The surface that the binder covered on its target, a bacterial DUF4143 domain-containing protein, was made of two helical stretches and the loops beside them. Leucines and a tryptophan gave it a nonpolar middle, with arginines and glutamates around the edges. Nothing was tested at the bench: the structures and all effects on binding were a model's predictions.

Target sequence: MERHDISHPKALTDCVDHSLVSSVSSGILTNTGHLLENLVFTALRRLCPDISYYRTRGGREVDFIVTLRGRSRMLVQACESLAEPQTRKREISALSEAMEEQGLTDGTIVTRNEDERLETPGGVINILPAWRFLLELPESAE

The starting binder had 66 residues, arranged as two helices joined by a loop: QRRELIRRLREAIRAERAEFRRYLRERMRLQERGDEDPFDEEALERMLAMMERLSRMWQELRRAQQ

In silico complex, binder last:
């Protein structure tokens, strides 16, 4: 783990190495949920070596907080499906809280198949299918 | 020989990226038609494998450019 690039002191939350999380959580997630989370992590890790979880003051978690070169901070959840209402509410609440704490007006939830632009009082939550999220990410080695 | 390695890595990365993007567009078209689940376990495994290969090649390219 590179300790460095603390260009974002506002988020002095834990800097847990996501590679360990993928290994530990495989027994709890569905296989497709695990694969989706790993896919998002791997795509983001390629662009930003200092990827970490974000934990809000209220104890809610957002899977990834990253800063891509030349861009503002991004908050990204990986969630296989938002069809279950409790899951949907939990994911949106956690992301909205993190957005407020980070002063961001956008957040992203990557899903298998859902595509929705959700306007909230604190900003826009973009619910994207994995193919669209991956195609819209920049390439770091151009 | 470092220049040749860099050139071959760039070419390989470009080819793999094009294949990855072609695969993603194919999944997009399947979703639009509604015929099959475009993002089942096998598709996600394949996307992950391609992304991991790209990540390795980019890492190798950066190392070669040092």
């Amino acid at each position: 783990m590179e300790r460095h690039d603390i260009s974002h002191p506002k988020a002095l939350t834990d800097c847990v190495d996501h590679s360990l999380v993928s290994s530990v959580s495989s027994g709890i997630l569905t296989n497709t949920g695990h694969l989706l989370e790993n896919l998002v992590f791997t795509a983001l890790r390629r662009l930003c070596p200092d990827i970490s979880y974000y934990r809000t003051r209220g104890g809610r978690e957002v899977d990834f907080i990253v800063t891509l070169r030349g861009r503002s901070r991004m908050l990204v959840q990986a969630c296989e499906s938002l069809a279950e209402p409790q899951t949907r509410k939990r994911e949106i609440s956690a992301l909205s809280e993190a957005m407020e704490e980070q002063g961001l007006t956008d957040g992203t939830i990557v899903t298998r198949n859902e595509d929705e632009r959700l306007e909230t009082p604190g900003g826009v939550i973009n619910i994207l299918p994995a193919w669209r999220f991956l195609l819209e990410l920049p390439e770091s080695a151009e | 020989q470092r220049r040749e390695l860099i050139r071959r890595l760039r070419e390989a990365i470009r080819a793999e990226r094009a294949e990855f993007r072609r695969y993603l567009r194919e999944r997009m078209r399947l979703q639009e038609r509604g015929d099959e689940d475009p993002f089942d376990e096998e598709a996600l495994e394949r996307m992950l494998a391609m992304m991991e290969r790209l990540s390795r090649m980019w890492q190798e390219l950066r190392r070669a450019q040092q």

The binder's first helix lay along the target's Trp131, Leu134 and Leu135 and reached its acidic tail at Glu139 and Glu142. The connecting loop met the target's Arg112, and the second helix ran past target residues Leu35, Leu39, Thr42 and Arg46. Each mutant was made from, and compared with, the template, meaning the best design up to that point. Mutations were always in the binder.

Changing Glu52 to Gln and Arg62 to Thr, both in the second helix, was predicted to diminish binding. Position 52 only grazed the target's Thr42, whether as an acid or an amide. Arg62 had hydrogen-bonded to the backbone of the target's Arg46, whereas the much shorter threonine made no lasting contact. That lost bond was the likelier cause, although the two mutations were not separated. The starting design remained the template.

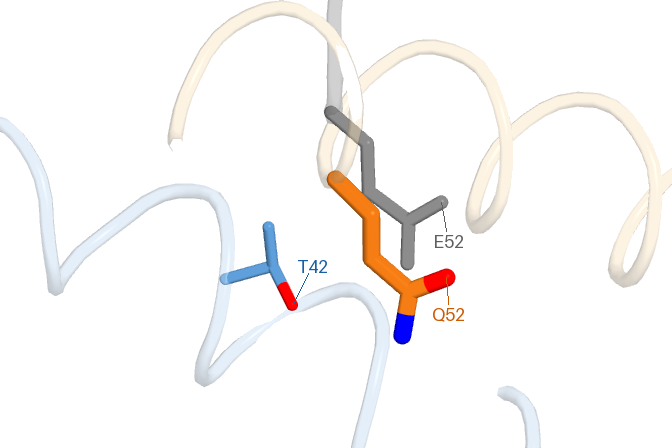
Glu52 to Gln beside the target's Thr42, with the old side chain in gray, the new one in orange and target residues in blue. These views use one predicted model apiece and draw its polar contacts as dashes; only those that persist from model to model count as bonds in the text.

A mutant combining Arg17 to Phe, in the first helix, with Glu52 to Gln was predicted to bind more tightly. Arg17 had rested against the target's Glu139 and formed a salt bridge with Glu142. Phenylalanine gave up the bridge, kept the Glu139 contact and added one with the target's Arg46. Even charged side chains have hydrocarbon stems on which a ring can lie. Since Gln52 still hardly met Thr42, the ring seemed the more probable source of the gain, but it was not tested alone. Both mutations entered the template.

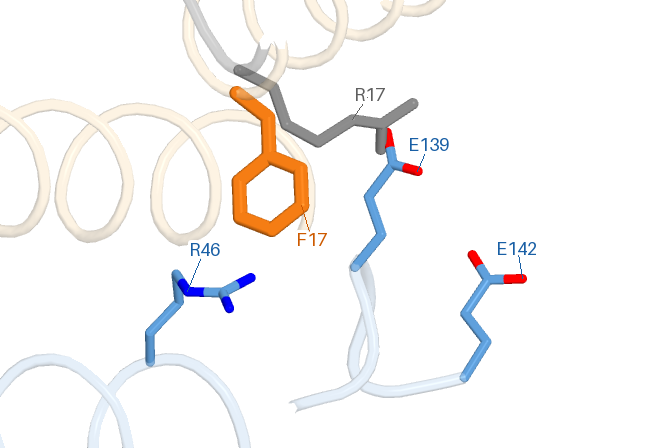
Arg17 to Phe, shown with the target's Arg46, Glu139 and Glu142.

Predicted binding was reduced by Phe20 to Asp, in the first helix. The phenylalanine had lain against the target's Leu134, while aspartate found no stable partner. Contacts shifted elsewhere, with the binder's Met47 and Met51 now reaching Leu134, but this apparently did not make up for putting a short, charged group beside a nonpolar patch. Phe20 was kept.

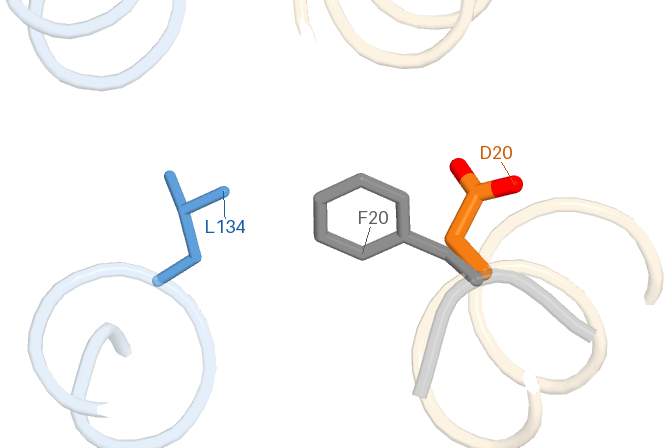
Phe20 to Asp next to the target's Leu134.

Arg21 to Gln, one residue along, was also predicted to diminish binding. Both side chains leaned on the target's Leu135, and the one contact lost was a distant one, between the binder's Leu44 and the target's Thr32. The contacts offered no clear explanation, and the arginine stayed.

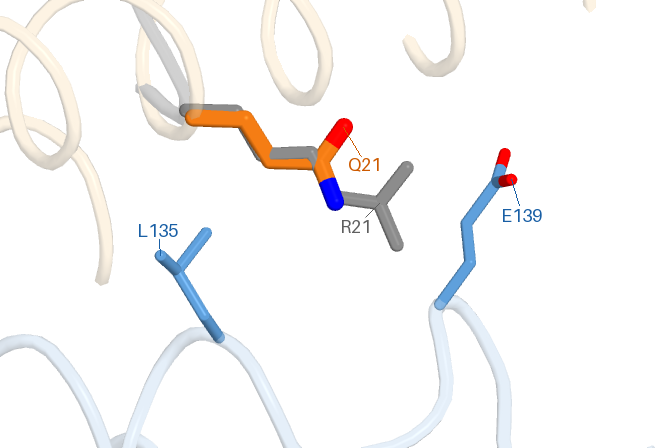
Arg21 to Gln with the target's Leu135 and Glu139.

Trp58 to His, in the second helix, was predicted to boost binding greatly. Tryptophan had touched the target's Arg46 and Ser140, and histidine held on to Arg46 alone. The gains came elsewhere: the binder's Phe17 reached the target's Pro138, Met51 reached Leu39, and Arg62 regained its hydrogen bond to the Arg46 backbone. The smaller ring may have let both helices settle better against the target. This mutant became the template.

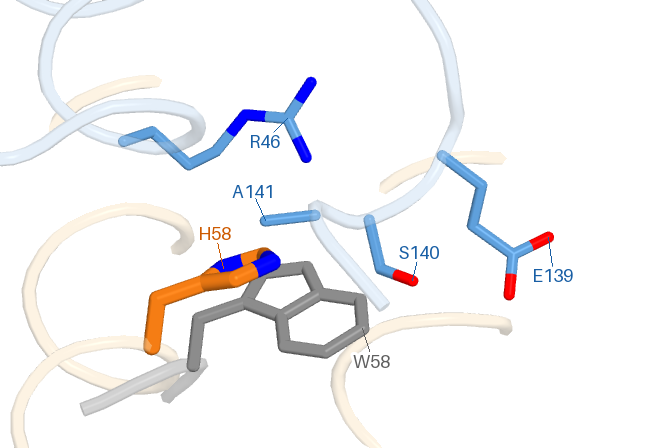
Trp58 to His among the target's Arg46, Glu139, Ser140 and Ala141.

With Leu54 to Tyr and Gln65 to Gly, both in the second helix, the binder was predicted to bind far more weakly. Leucine had only brushed the target's Arg46, whereas tyrosine pressed against it and hydrogen-bonded to the backbone of Glu139. However, the binder's His58 lost Arg46, Phe17 lost Pro138 and Arg62 lost Pro49, which suggested crowding by the new ring. Glycine also removed the hydrogen bond from Gln65 to the target's Glu142, and it tends to loosen helices. Either mutation could have done the damage, and neither was retained.

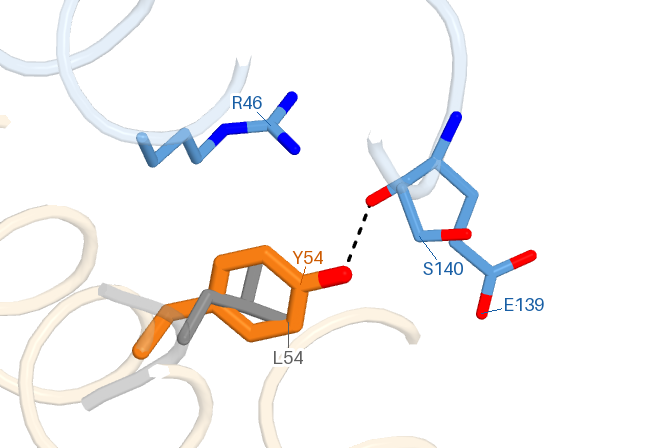
Leu54 to Tyr with the target's Arg46, Glu139 and Ser140.

The mutant carrying Leu61 to Ala, late in the second helix, was predicted to bind more weakly. Leucine had made just a glancing contact with the target's Glu142, and alanine made no consistent one. So small a change at the interface hardly explained the result, though the leucine may have helped support the binder's own fold. It was left in place.

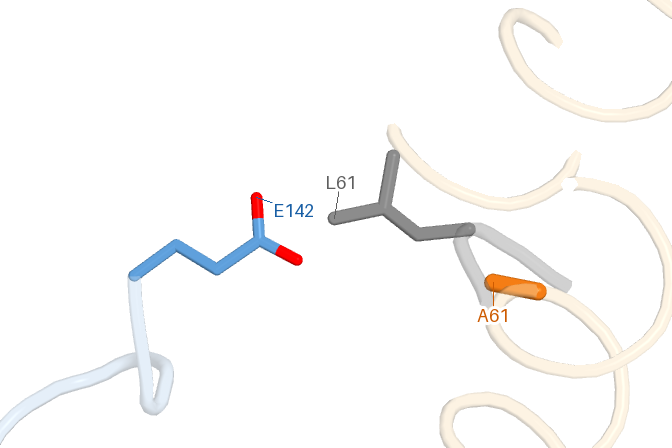
Leu61 to Ala near the target's Glu142.

Met51 to Asn, in the middle of the second helix, reduced predicted binding. The long, flexible methionine had spanned the target's Leu39, Thr42, Ala43 and Arg46. Asparagine reached only Leu39 and Thr42, and polar contacts made by the binder's Asp37 and Arg62 also disappeared. A short amide seemed a poor filler for this largely nonpolar space, and the template kept methionine.

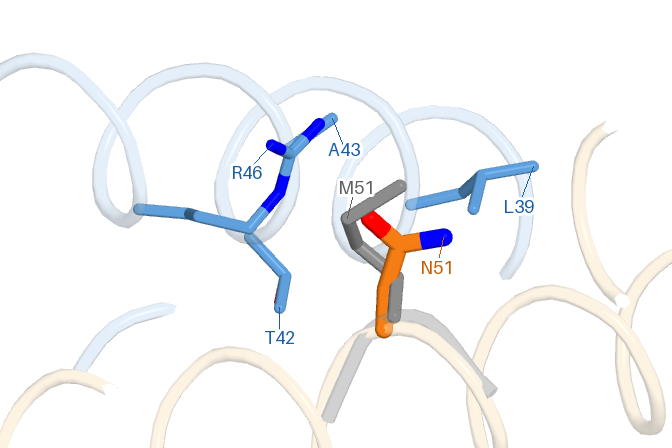
Met51 to Asn facing the target's Leu39, Thr42, Ala43 and Arg46.

Together, Arg62 to Val and Gln65 to Phe were predicted to diminish binding. Arg62 had bonded to the backbone of the target's Arg46 and touched Pro49, while Gln65 had bonded to Glu142. Neither replacement side chain could donate a hydrogen bond, and neither settled on the target. This end of the second helix appeared to suit long polar residues, though the share of each mutation was unknown. Both were discarded.

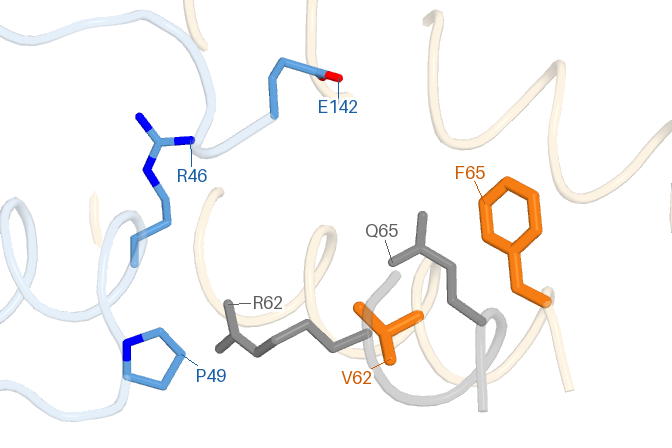
Arg62 to Val and Gln65 to Phe with the target's Arg46, Pro49 and Glu142.

For Phe17 to Lys, predicted binding was sharply reduced. The ring had nestled against the target's Arg46, Pro138 and Glu139. Lysine formed a salt bridge with Glu139, but it abandoned that packing and brought a positive charge close to Arg46. Taken with the original arginine, this suggested that an uncharged ring served better here than a cation, even one with an acidic partner. Phe17 remained.

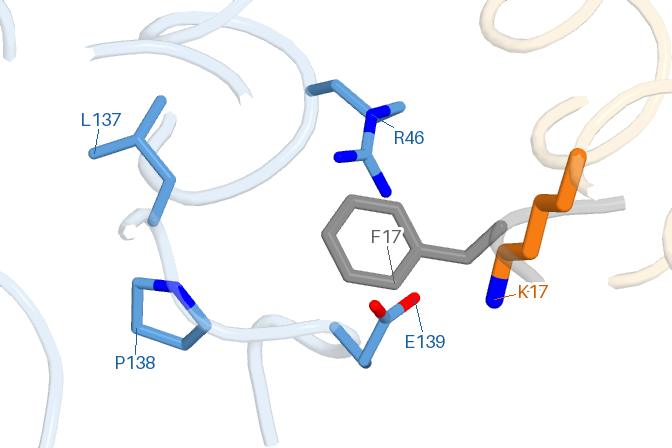
Phe17 to Lys with the target's Arg46, Leu137, Pro138 and Glu139.

Met51 to Ala gave a mutant predicted to bind more weakly. Alanine touched the target's Thr42 but fell short of Leu39, Ala43 and Arg46, and the binder's Asp37 and Glu41 lost hydrogen bonds to the target's Asn113 and Asn31. Because both a small nonpolar residue and a short polar one had fared worse, methionine's reach was probably what mattered. It was again retained.

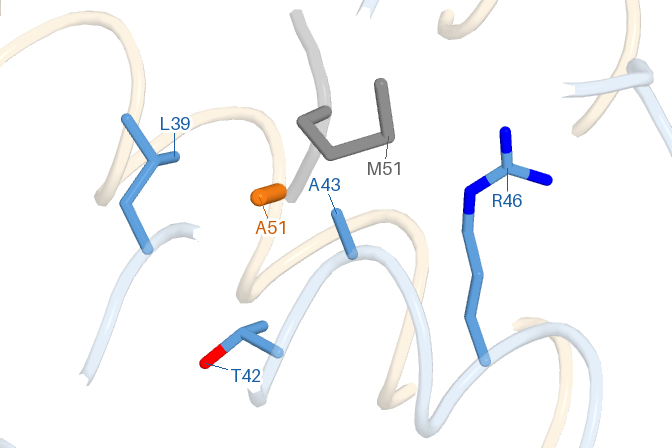
Met51 to Ala opposite the target's Leu39, Thr42, Ala43 and Arg46.

Predicted binding was improved by Ser55 to Asp, one helical turn beyond Met51. Serine had scarcely reached the target's Thr42 and Arg46. Aspartate fitted against both, formed a salt bridge with Arg45 and made a hydrogen bond to the Arg46 backbone. A negative charge beside adjacent arginines was a plausible reason for the gain, and Asp55 joined the template.

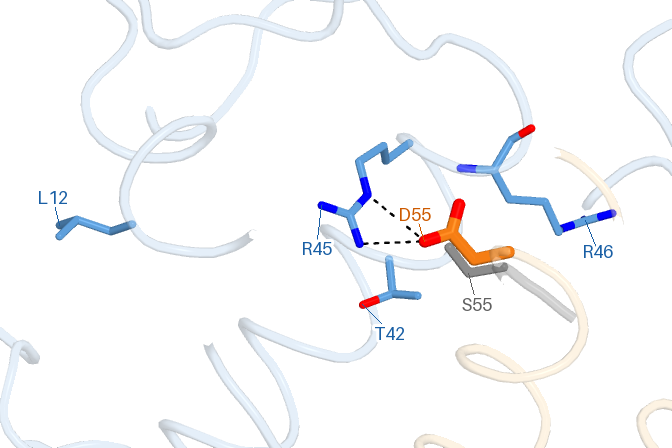
Ser55 to Asp with the target's Thr42, Arg45 and Arg46.

Pro38 to Gly, in the connecting loop, left predicted binding essentially unchanged. Neither residue made sustained contact with the target, and the extra backbone freedom of glycine had no evident effect. The template kept its proline.

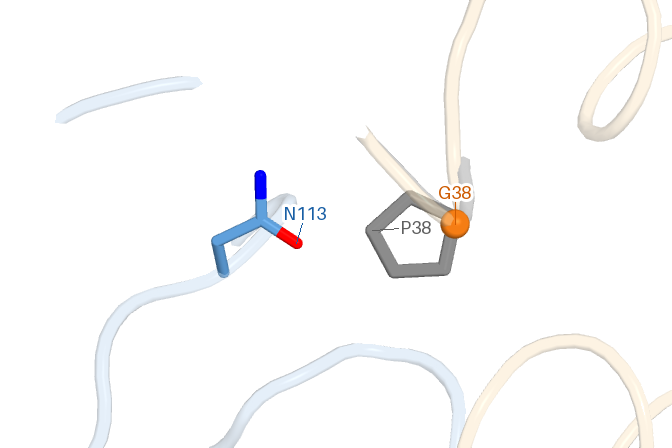
Pro38 to Gly near the target's Asn113.

After Glu41 to Asn, at the start of the second helix, the binder was predicted to bind about as tightly as before. Glutamate had touched and hydrogen-bonded to the target's Asn31, whereas asparagine lay against Leu35 and bonded to Arg112. Meanwhile the binder's Asp37 lost its salt bridge to Arg112, and Leu24 and Leu44 lost some packing. Gains and losses seemed to cancel, and the mutation was not adopted.

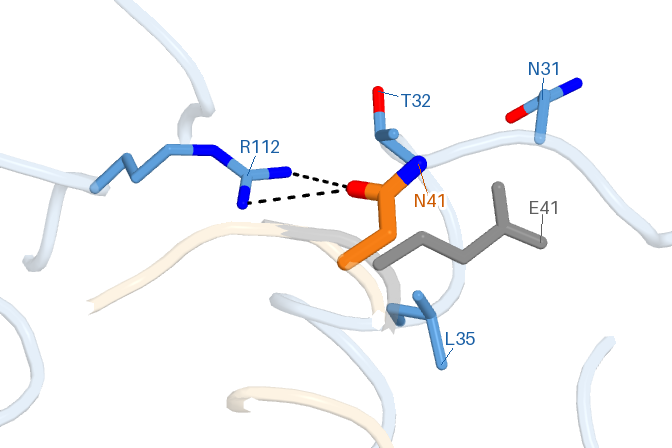
Glu41 to Asn with the target's Asn31, Thr32, Leu35 and Arg112.

Pairing Leu24 to Ala in the first helix with Leu48 to Phe in the second was predicted to diminish binding. Leu24 had covered the target's Trp131, Leu134 and Leu135, of which alanine retained only Leu135, and the binder's Arg21 lost its hydrogen bond to that residue's backbone. Phe48 met the target's Asn38 and Leu39 just as leucine had. The thinner packing at position 24 was the stronger suspect, without being isolated. Both leucines stayed.

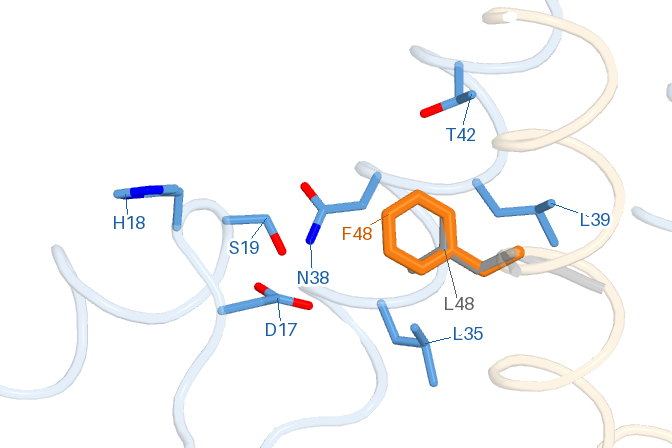
Leu48 to Phe with nearby target residues, including Leu35, Asn38, Leu39 and Thr42.

Predicted binding was little changed by Met28 to His and Leu44 to Met, one in each helix. Histidine kept the contact with the target's Trp131 but lost Leu135. At position 44, the longer methionine added the target's Leu36 and Arg112 to the existing contacts with Thr32 and Leu35. The effects may have offset each other, or both may have been small. The template was not altered.

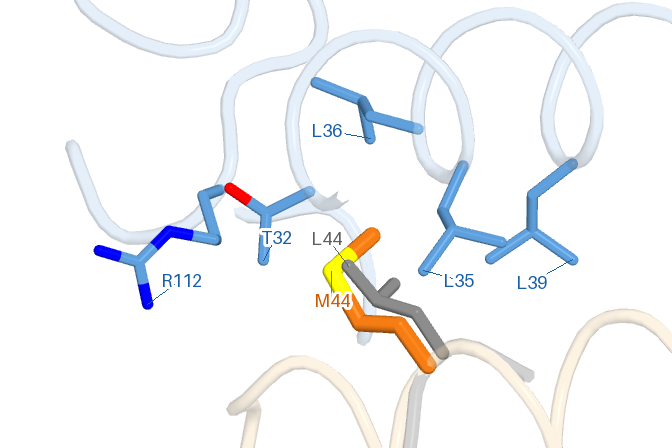
Leu44 to Met among the target's Thr32, Leu35, Leu36, Leu39 and Arg112.

Gln65 to Arg made no appreciable difference to predicted binding. A hydrogen bond to the target's Glu142 became a salt bridge to the same residue. Near the ends of both chains, where water probably competes for charged groups, the two interactions may have been worth about the same. Gln65 was kept.

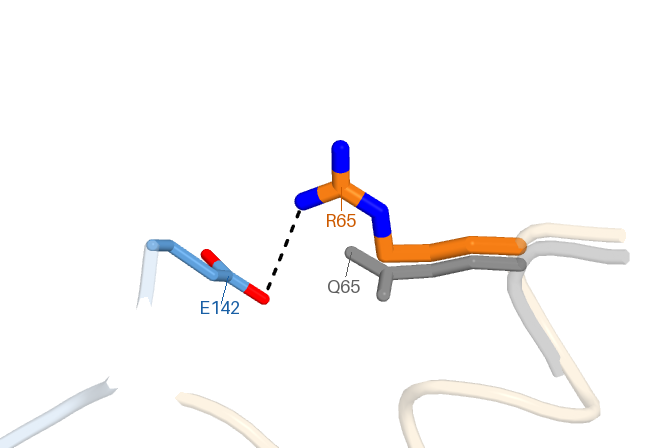
Gln65 to Arg beside the target's Glu142.

A mutant with Arg14 to Lys, in the first helix, and Asp55 to Thr was predicted to bind more weakly. Arg14 had lain against the target's Glu139 and formed a salt bridge with it, while lysine made only a marginal contact. Thr55 still touched the target's Arg46 and bonded to the Thr42 backbone, but it had no charge with which to pair with Arg45. The loss of either salt bridge, or of both, could have accounted for the result. Neither mutation was carried forward.

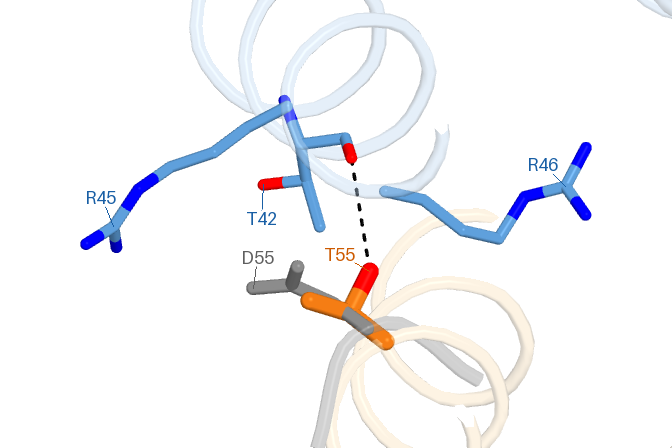
Asp55 to Thr with the target's Thr42, Arg45 and Arg46.

The best design overall therefore carried Arg17 to Phe, Glu52 to Gln, Ser55 to Asp and Trp58 to His. It was predicted to bind far more tightly than the starting design, and its interface was modelled with confidence.

Final sequence: QRRELIRRLREAIRAEFAEFRRYLRERMRLQERGDEDPFDEEALERMLAMMQRLDRMHQELRRAQQ

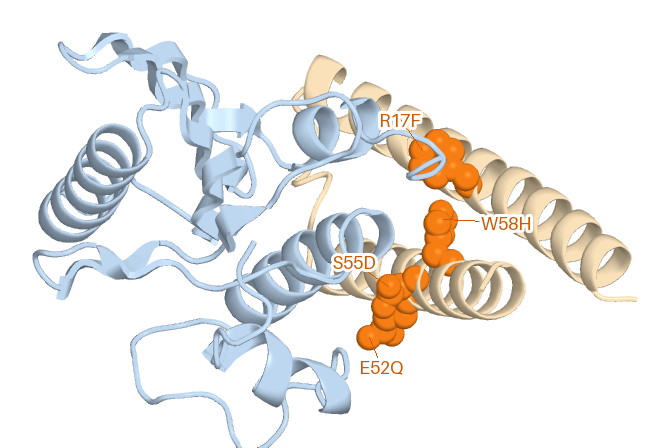
The whole final complex, with the target in pale blue, the binder in pale orange and the side chains that differ from the start as orange spheres.

For this target, the predictions favored substantial nonpolar side chains at the center of the interface. The binder's Phe20 and, less certainly, Leu24 suited the target patch of Trp131, Leu134 and Leu135, while the long Met51 filled the space from Leu39 to Arg46. Around the target's Arg46, they favored an uncharged aromatic ring at binder position 17, histidine over tryptophan at 58, and aspartate at 55 to pair with the target's Arg45.

At the edges, they favored keeping Arg21, Leu61 and long polar side chains: Arg14 for the target's Glu139, Arg62 for the Arg46 backbone, and glutamine or arginine at 65 for Glu142. The support for Arg14 and Arg62 came only from paired mutations. Binder positions 38 and 41 tolerated the changes tried, as did 28 and 44 together. The choices to avoid, according to the predictions, were short or charged replacements for the central nonpolar residues, a positive charge at 17, and bulky rings at 58 and possibly 54, beside the target's Arg46.